# A minibinder for an EthD domain-containing protein from Fonsecaea

Target, the Fonsecaea EthD domain-containing protein: MAQQHAVKLILFFKRKPGISPVEFEDYYEKNHVPLIEQLFPSCIQRYTRNYIQQESAIEGRAGGSDEAFSDVMTEVWFETEADFADFQHRLADPAIQGPLFADEANFIDRSTIKFYVVREKSSQYKG

Starting binder: MLSKEERRRKRKAVLKLLQEAGVSKEAFEILVEYYGEDMEKLAEMVELTFGKPVKDELPEIKRILLS

Here is the predicted structure of the unmutated complex.
């Protein structure tokens, strides 16, 4: 049965200059993800990272590009409005901001971070 | 009771160790911006933030900041 959520965020950003996509993914998974779990221990329902292939092409479709606008699309779900409010409250706390922003600066080009609050709709096809 | 000069010296020494472990100057300077006047808090935040990537260097980093 699919989980219900009240709020979903998506984020896009590029790796910092001088690191490879492999180094970016490795750091994100091994260091940043555990830090996020420590900084936001109870308000996140689901957390995913979608690493974007730079040479994204689909056979039979023109318009593929070797210039991805982002290295990753990250998804964060919140079960309730109260959980999202807690997330925002924590983001405003200097005791959370310091570690969060410092770790971002170690692997992310922070000038490229974009985030969006989205409404997720899904269709179910083959099982 | 550390002087401003002593804090600067400690931060420079710690930065060298962090960089050897792959932590950027920019990343460390953000922690310094938030916590750099309190060596105990800075040590705590370096461990919280970068303890994994600097596992081998962390004892010396803490010794420098807390001595």
């Amino acid at each position: 049965m699919a989980q219900q959520h009240a709020v979903k965020l998506i984020l896009f950003f590029k790796r910092k200059p001088g690191i490879s996509p492999v180094e970016f993914e490795d750091y994100y998974e091994k260091n940043h993800v555990p830090l996020i779990e420590q900084l936001f221990p109870s308000c996140i329902q689901r957390y995913t990272r979608n690493y974007i292939q730079q040479e994204s092409a689909i056979e039979g479709r023109a318009g593929g590009s070797d210039e991805a606008f982002s290295d990753v699309m990250t998804e964060v779900w919140f079960e309730t409005e109260a959980d999202f409010a807690d997330f925002q409250h924590r983001l405003a706390d200097p005791a959370i901001q310091g570690p969060l922003f410092a770790d971002e600066a170690n692997f992310i080009d922070r000038s490229t971070i974009k985030f969006y609050v989205v409404r997720e709709k899904s269709s179910q096809y083959k099982g | 009771m550390l002087s401003k000069e002593e804090r600067r010296r400690k931060r420079k020494a710690v930065l060298k160790l962090l960089q050897e472990a792959g932590v950027s100057k920019e990343a460390f300077e953000i922690l310094v911006e938030y916590y750099g006047e309190d060596m105990e808090k800075l040590a705590e935040m370096v461990e919280l933030t970068f303890g994994k990537p600097v596992k081998d260097e962390l004892p010396e980093i803490k010794r420098i900041l807390l001595s």

All structures and all gains or losses in binding described here are computed predictions, with no measurement to confirm them.

## Variant 1: E37->D, E44->A, K52->I

With these changes to the binder, predicted affinity is far lower than for the starting design. Neither E37 nor E44 had a steady contact, but K52, in the binder's third helix, hydrogen-bonded to the backbone of target K30. Isoleucine's side chain cannot do this. The binder adopts a different pose, with I52 against target A85 and Q88 and A44 against target F115, so the new hydrophobic surface may encourage a poorer docking arrangement. The starting design remains the current lead.

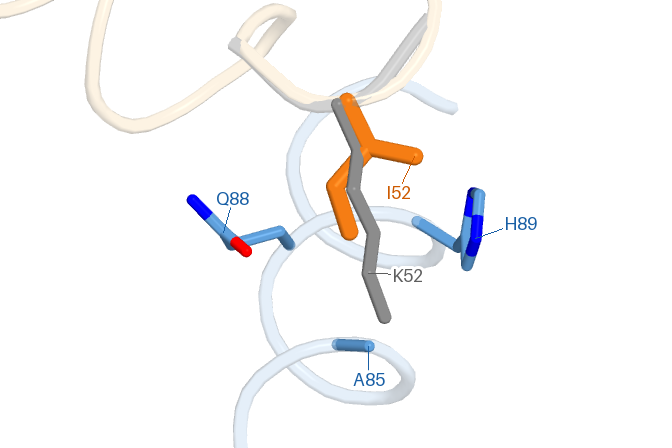
K52->I near target A85, Q88 and H89, with the old binder laid onto the new pose (old side chain gray, new orange, target blue). Dashes in these pictures mark polar contacts in a single prediction; the text counts only contacts that most of the models share.

## Variant 2: L31->A, F50->Y, P53->N

This variant ranks far lower in the prediction. Binder L31, in the second helix, rested on target G98 and A102, while F50 covered target A102, D103 and N106, and P53 met target N31. No reliable pose emerges. Shortening the leucine and adding polar groups at the other positions plausibly weakens the nonpolar contact surface.

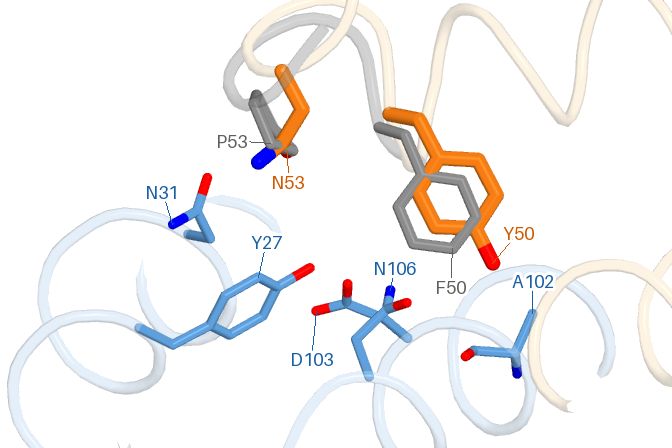
F50->Y and P53->N with target Y27, N31, A102, D103 and N106.

## Variant 3: S24->T, K41->T, P53->I

These changes come out ahead in the prediction. In the loop before the binder's second helix, S24 bonded to target N106 through its backbone. T24 keeps that hydrogen bond, adds another and packs against N106, and the backbone of binder G22 now bonds there too. I53 retains proline's contact with target N31 and also reaches target Y27, whose ring suits a branched hydrocarbon. Position 41 has no steady contact either way.

Positions 24 and 53 are the likely sources of the gain, though their shares cannot be separated. All three changes enter the current lead.

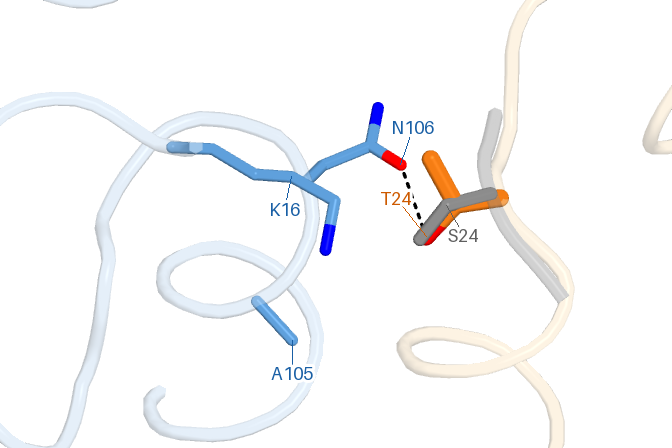
S24->T with target K16, A105 and N106.

## Variant 4: E26->Y, I30->V, Y35->Q

Predicted affinity is much lower than for the current lead. Binder Y35 lay across target G98 and P99 and hydrogen-bonded to the backbone at P94 and G98, whereas glutamine makes no lasting contact. V30 keeps isoleucine's contacts with target F101 and A102, but Y26 only grazes target A105, where glutamate packed. The bonds from binder G22 to target N106 and binder Y34 to target Q97 also disappear. Losing Y35 is probably the main cost.

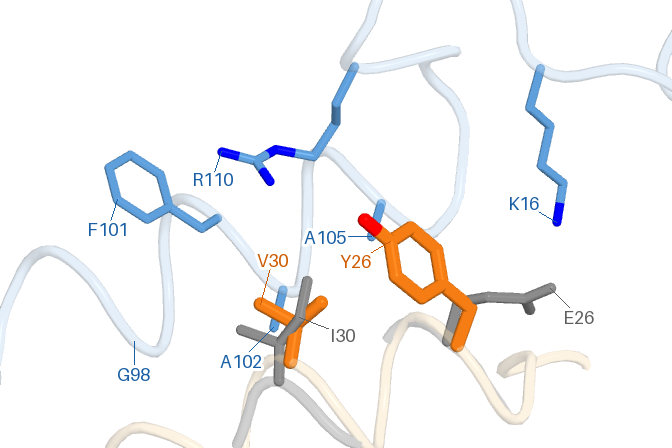
I30->V and E26->Y with target K16, G98, F101, A102, A105 and R110.

## Variant 5: Y35->H, T49->I, F50->Y

The combination is computed to be strongly unfavorable, and its placement is uncertain. Histidine may be too short to reach the target backbone as Y35 did. Binder T49 sat against target P99 and D103, with F50 beside it, so exchanging the threonine hydroxyl for hydrocarbon could also be costly near that acidic group.

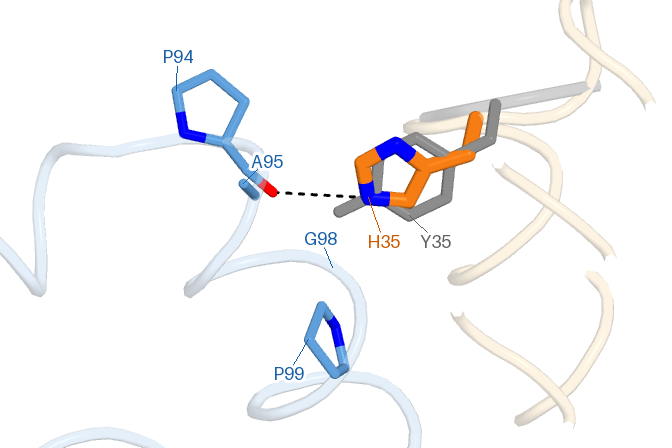
Y35->H with target P94, A95, G98 and P99.

## Variant 6: A27->S, Y34->L, Y35->R

This design falls far behind in the prediction, without a dependable pose. Binder Y34 spread over target P94, Q97, G98 and F101 and hydrogen-bonded to Q97. Glycine leaves a helix surface exposed, and proline offers a good partner for an aromatic ring, so replacing both tyrosines likely removes a close fit. Serine also adds polarity where binder A27 met target A105 and N106.

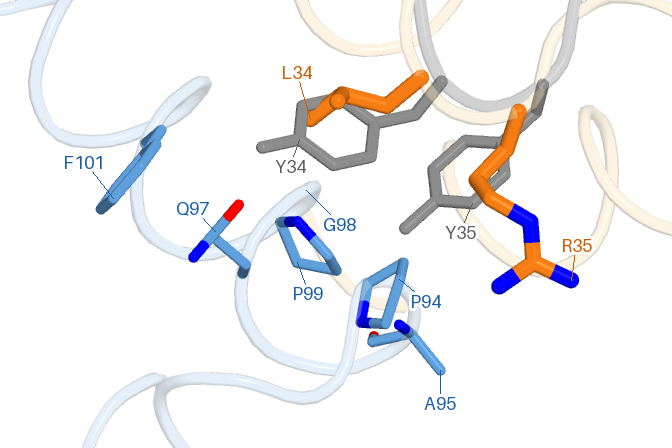
Y34->L and Y35->R with target P94, A95, Q97, G98, P99 and F101.

## Variant 7: I30->F, L31->A, K52->L

Predicted affinity is again far lower. Binder I30 and L31 flanked target A102, reaching F101 and G98 respectively. Enlarging one and trimming the other may create crowding beside a gap, although no trustworthy pose shows this. Binder K52 only brushes target K30 and N31 in the current lead, so it has little contact to lose.

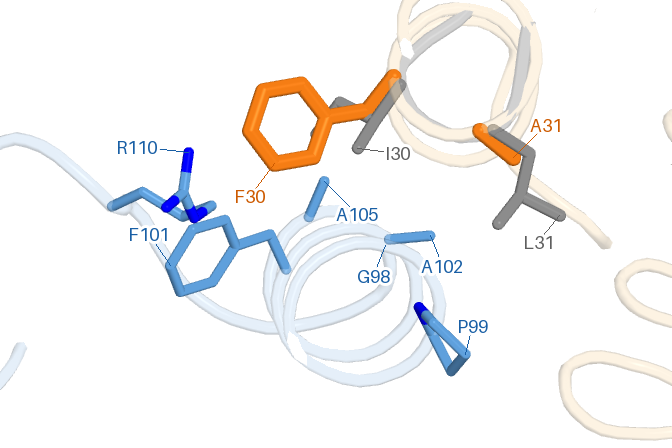
I30->F and L31->A laid onto the earlier pose, with target G98, P99, F101, A102, A105 and R110.

## Variant 8: A27->L, I30->F, Y34->N

The prediction ranks this variant much lower and cannot place it reliably. The three positions line one face of the binder's second helix. Larger side chains at 27 and 30 could push it away from target F101 through N106, while asparagine lacks the ring that Y34 laid against target P94 and G98.

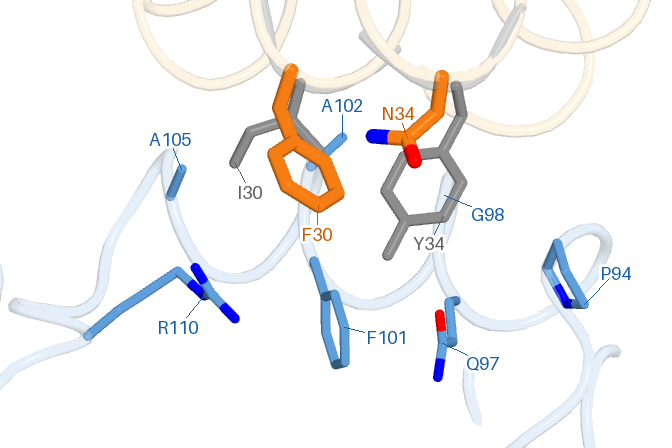
I30->F and Y34->N laid onto the earlier pose, with target P94, Q97, G98, F101, A102, A105 and R110.

## Variant 9: I30->L, L31->T, M45->I

These changes are computed to be highly unfavorable, leaving the pose unresolved. Leucine branches differently from the isoleucine that met target F101 and A102. Threonine is shorter and more polar than binder L31, and isoleucine is less flexible than binder M45, which touched target P99. Shape may therefore matter as well as hydrophobicity.

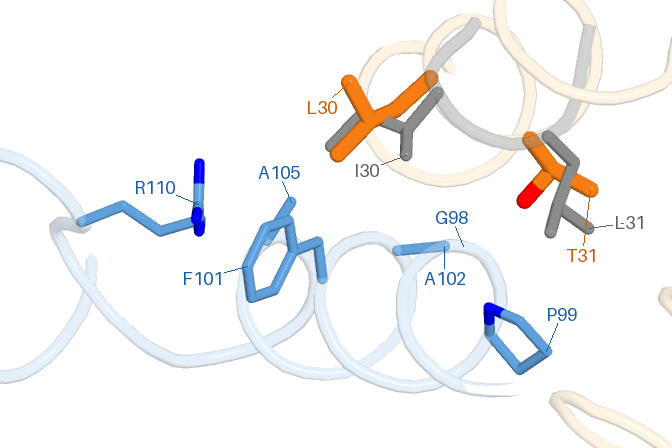
I30->L and L31->T with target G98, P99, F101, A102, A105 and R110.

## Variant 10: Y35->W, F50->L, K52->E

The variant comes out far behind in the prediction, with no convincing pose. Tryptophan is aromatic, but its donor sits differently from the Y35 hydroxyl and may miss the target backbone. Leucine offers less surface than F50 did to target A102, D103 and N106. The effect of reversing the charge at binder position 52 is unclear.

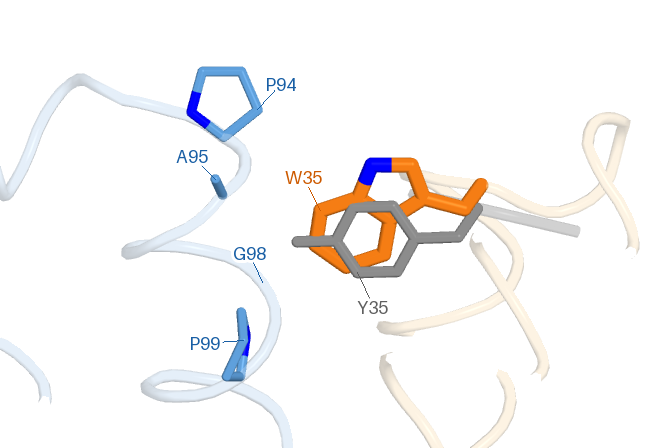
Y35->W with target P94, A95, G98 and P99.

## Variant 11: E26->Y, Y34->M, L48->I

Here predicted affinity is much lower and the docking is uncertain. Methionine supplies neither the ring of Y34 nor a hydroxyl for target Q97, a plausible cause. The variant also alters binder E26 beside target A105 and binder L48 against target P99, either of which could contribute.

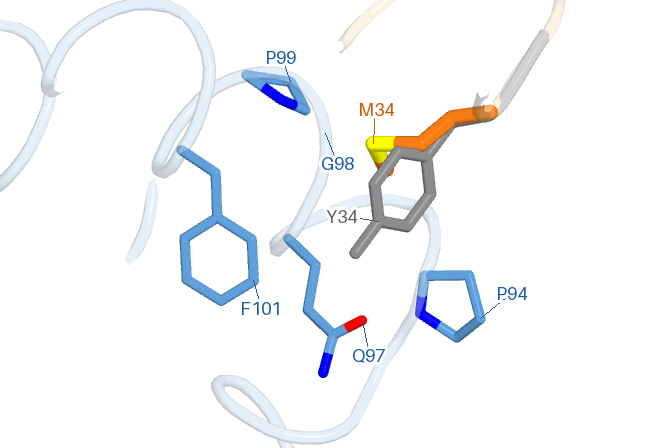
Y34->M laid onto the earlier pose, with target P94, Q97, G98, P99 and F101.

## Variant 12: R11->F, A21->G, E57->Q

Predicted affinity is higher than for the current lead. Binder positions 11 and 21 lie in the first helix and 57 in the third, and none contacts the target steadily before or after. Binder A27 newly packs against target A102. A small adjustment of the binder's fold is possible, but the contacts do not explain the gain. All three changes are carried forward in the current lead.

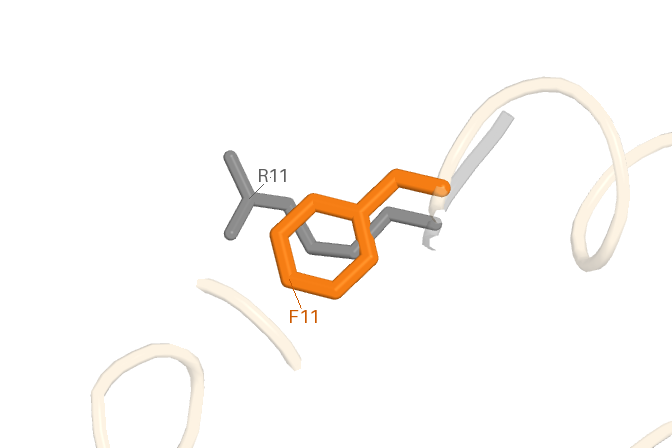
R11->F, with no target residue close enough to draw.

## Variant 13: T24->V, A27->V, I30->H

This set ranks far lower in the prediction and yields no reliable pose. Valine resembles threonine in shape but lacks its hydroxyl, which may matter beside target N106. At binder position 27 it could crowd target A102 and N106, while histidine brings a polar ring to the nonpolar F101 and A102 patch.

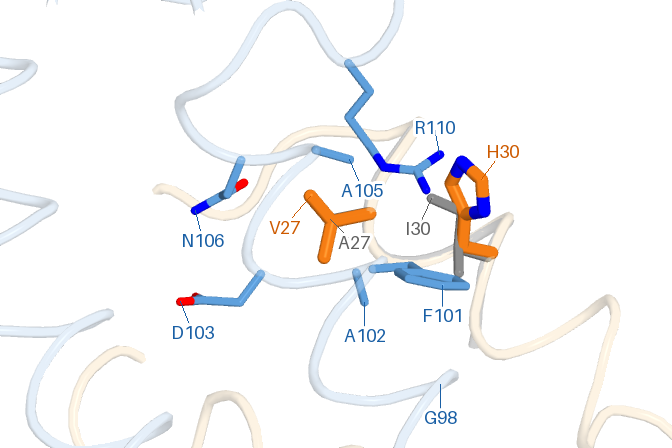
I30->H and A27->V laid onto the earlier pose, with target G98, F101, A102, D103, A105, N106 and R110.

## Variant 14: V23->A, A27->L, Y35->F

The result is computed to be very unfavorable, with the pose in doubt. Phenylalanine keeps the ring of Y35 but cannot hydrogen-bond to the target backbone. This does not isolate the hydroxyl's value, since leucine may also overfill position 27. Binder V23 made only a glancing contact with target N106.

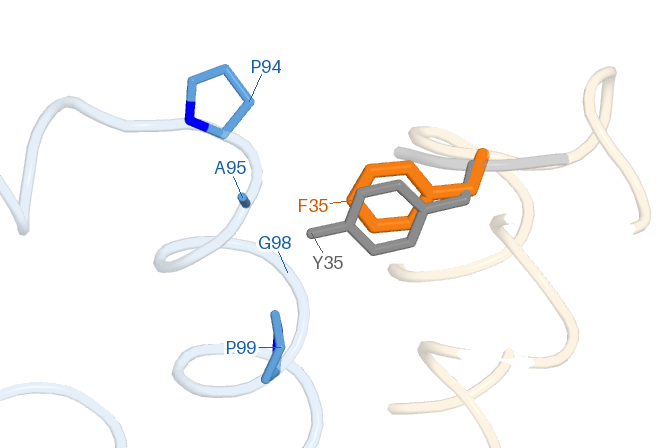
Y35->F laid onto the earlier pose, with target P94, A95, G98 and P99.

## Variant 15: Y34->W, Y35->R, L48->W

The prediction puts this variant far behind. W34 covers the same target residues as tyrosine but loses the bond to Q97. R35 merely skims target P94 and A95, giving up the backbone bonds. W48 adds target L39 to leucine's contact with P99, yet binder A27, M45 and T49 lose touch with target N106, A95 and D103 respectively. The added bulk apparently cannot compensate and may loosen neighboring contacts.

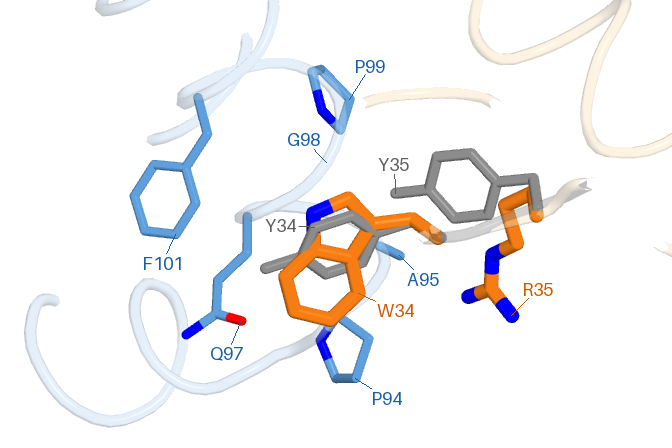
Y34->W and Y35->R with target P94, A95, Q97, G98, P99 and F101.

## Variant 16: G22->I, A27->G, L48->Q

Predicted affinity is far lower, and no pose is well supported. Isoleucine may restrict the loop shape that lets the G22 backbone bond to target N106. Glycine removes the A27 methyl group from target A102 and N106, and glutamine puts a polar amide where L48 met target P99.

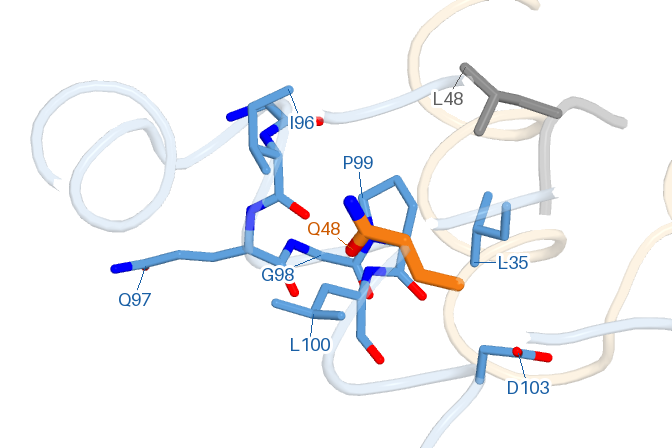
L48->Q laid onto the earlier pose, with target L35, A95, I96, Q97, G98, P99, L100 and D103.

## Variant 17: Y34->Q, Y35->L, F50->M

This variant ranks much lower in the prediction, with an uncertain placement. All three binder rings lying along the target helix from P94 to N106 are removed. Smaller, more flexible side chains probably cover it less well, and leucine cannot replace the hydrogen bonds of Y35.

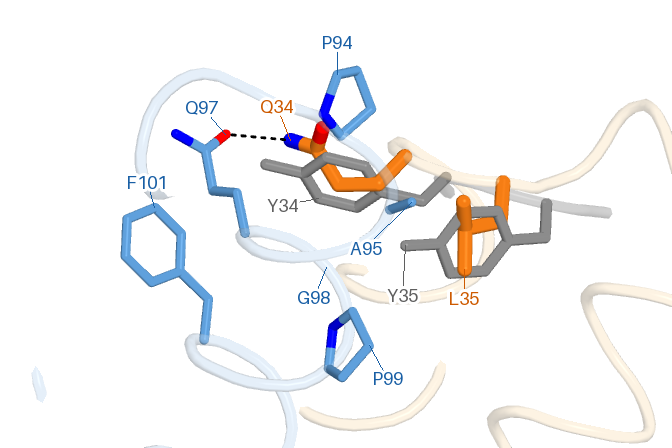
Y34->Q and Y35->L with target P94, A95, Q97, G98, P99 and F101.

## Variant 18: A27->S, Y34->L, T49->V

These changes are computed to be strongly unfavorable and give no dependable pose. Binder Y35 is intact, which suggests that it is not sufficient by itself. The loss of the Y34 ring and its bond to target Q97 may be responsible, as may the altered polarity at binder positions 27 and 49.

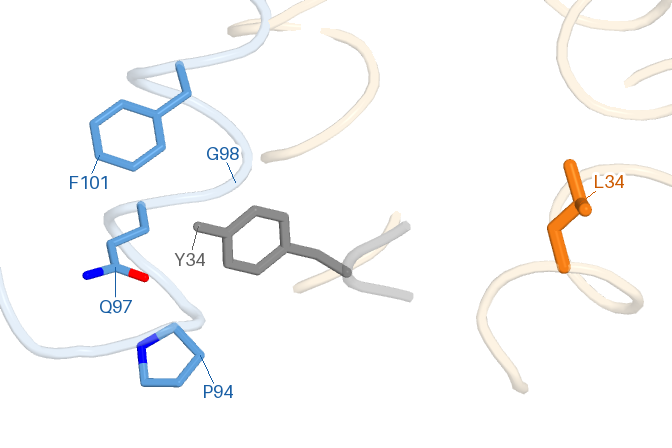
Y34->L laid onto the earlier pose, with target P94, Q97, G98 and F101.

## The final design

The best design is variant 12, which carries R11->F, A21->G, S24->T, K41->T, P53->I and E57->Q. Its predicted affinity is far higher than that of the starting binder, and its interface is modelled with confidence.

Final binder: MLSKEERRRKFKAVLKLLQEGGVTKEAFEILVEYYGEDMETLAEMVELTFGKIVKDQLPEIKRILLS

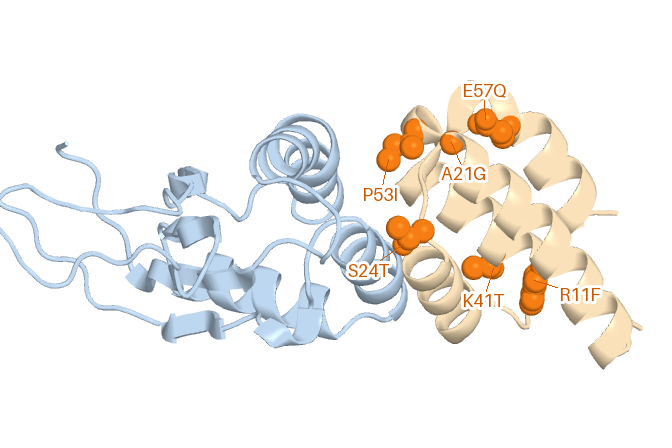
The final complex, with the target pale blue, the binder pale orange and side chains that differ from the start as orange spheres.

## What the predictions favor

The predictions favor a close fit along the target helix from P94 to N106. At one end, binder Y34 and Y35 combine flat rings with hydrogen bonds to target Q97 and the P94 and G98 backbone. In the middle, a small A27 and the aliphatic I30 and L31 surround target A102. From the binder's third helix, M45, L48 and T49 enclose target P99, and F50 covers A102, D103 and N106.

At the other end, the favored loop has G22 and T24 hydrogen-bonded to target N106, with the acidic binder E26 forming a salt bridge to target K16. A hydrophobic I53 extends the interface to target Y27 and N31.

The predictions argue against replacing either tyrosine, resizing position 27, or reshaping positions 30, 31 and 48 through 50, even with similar residues. Because changes were always made in groups, these cautions apply most firmly to the combinations tried. Both predicted gains leave the central side chains intact and alter the rim or positions away from the interface.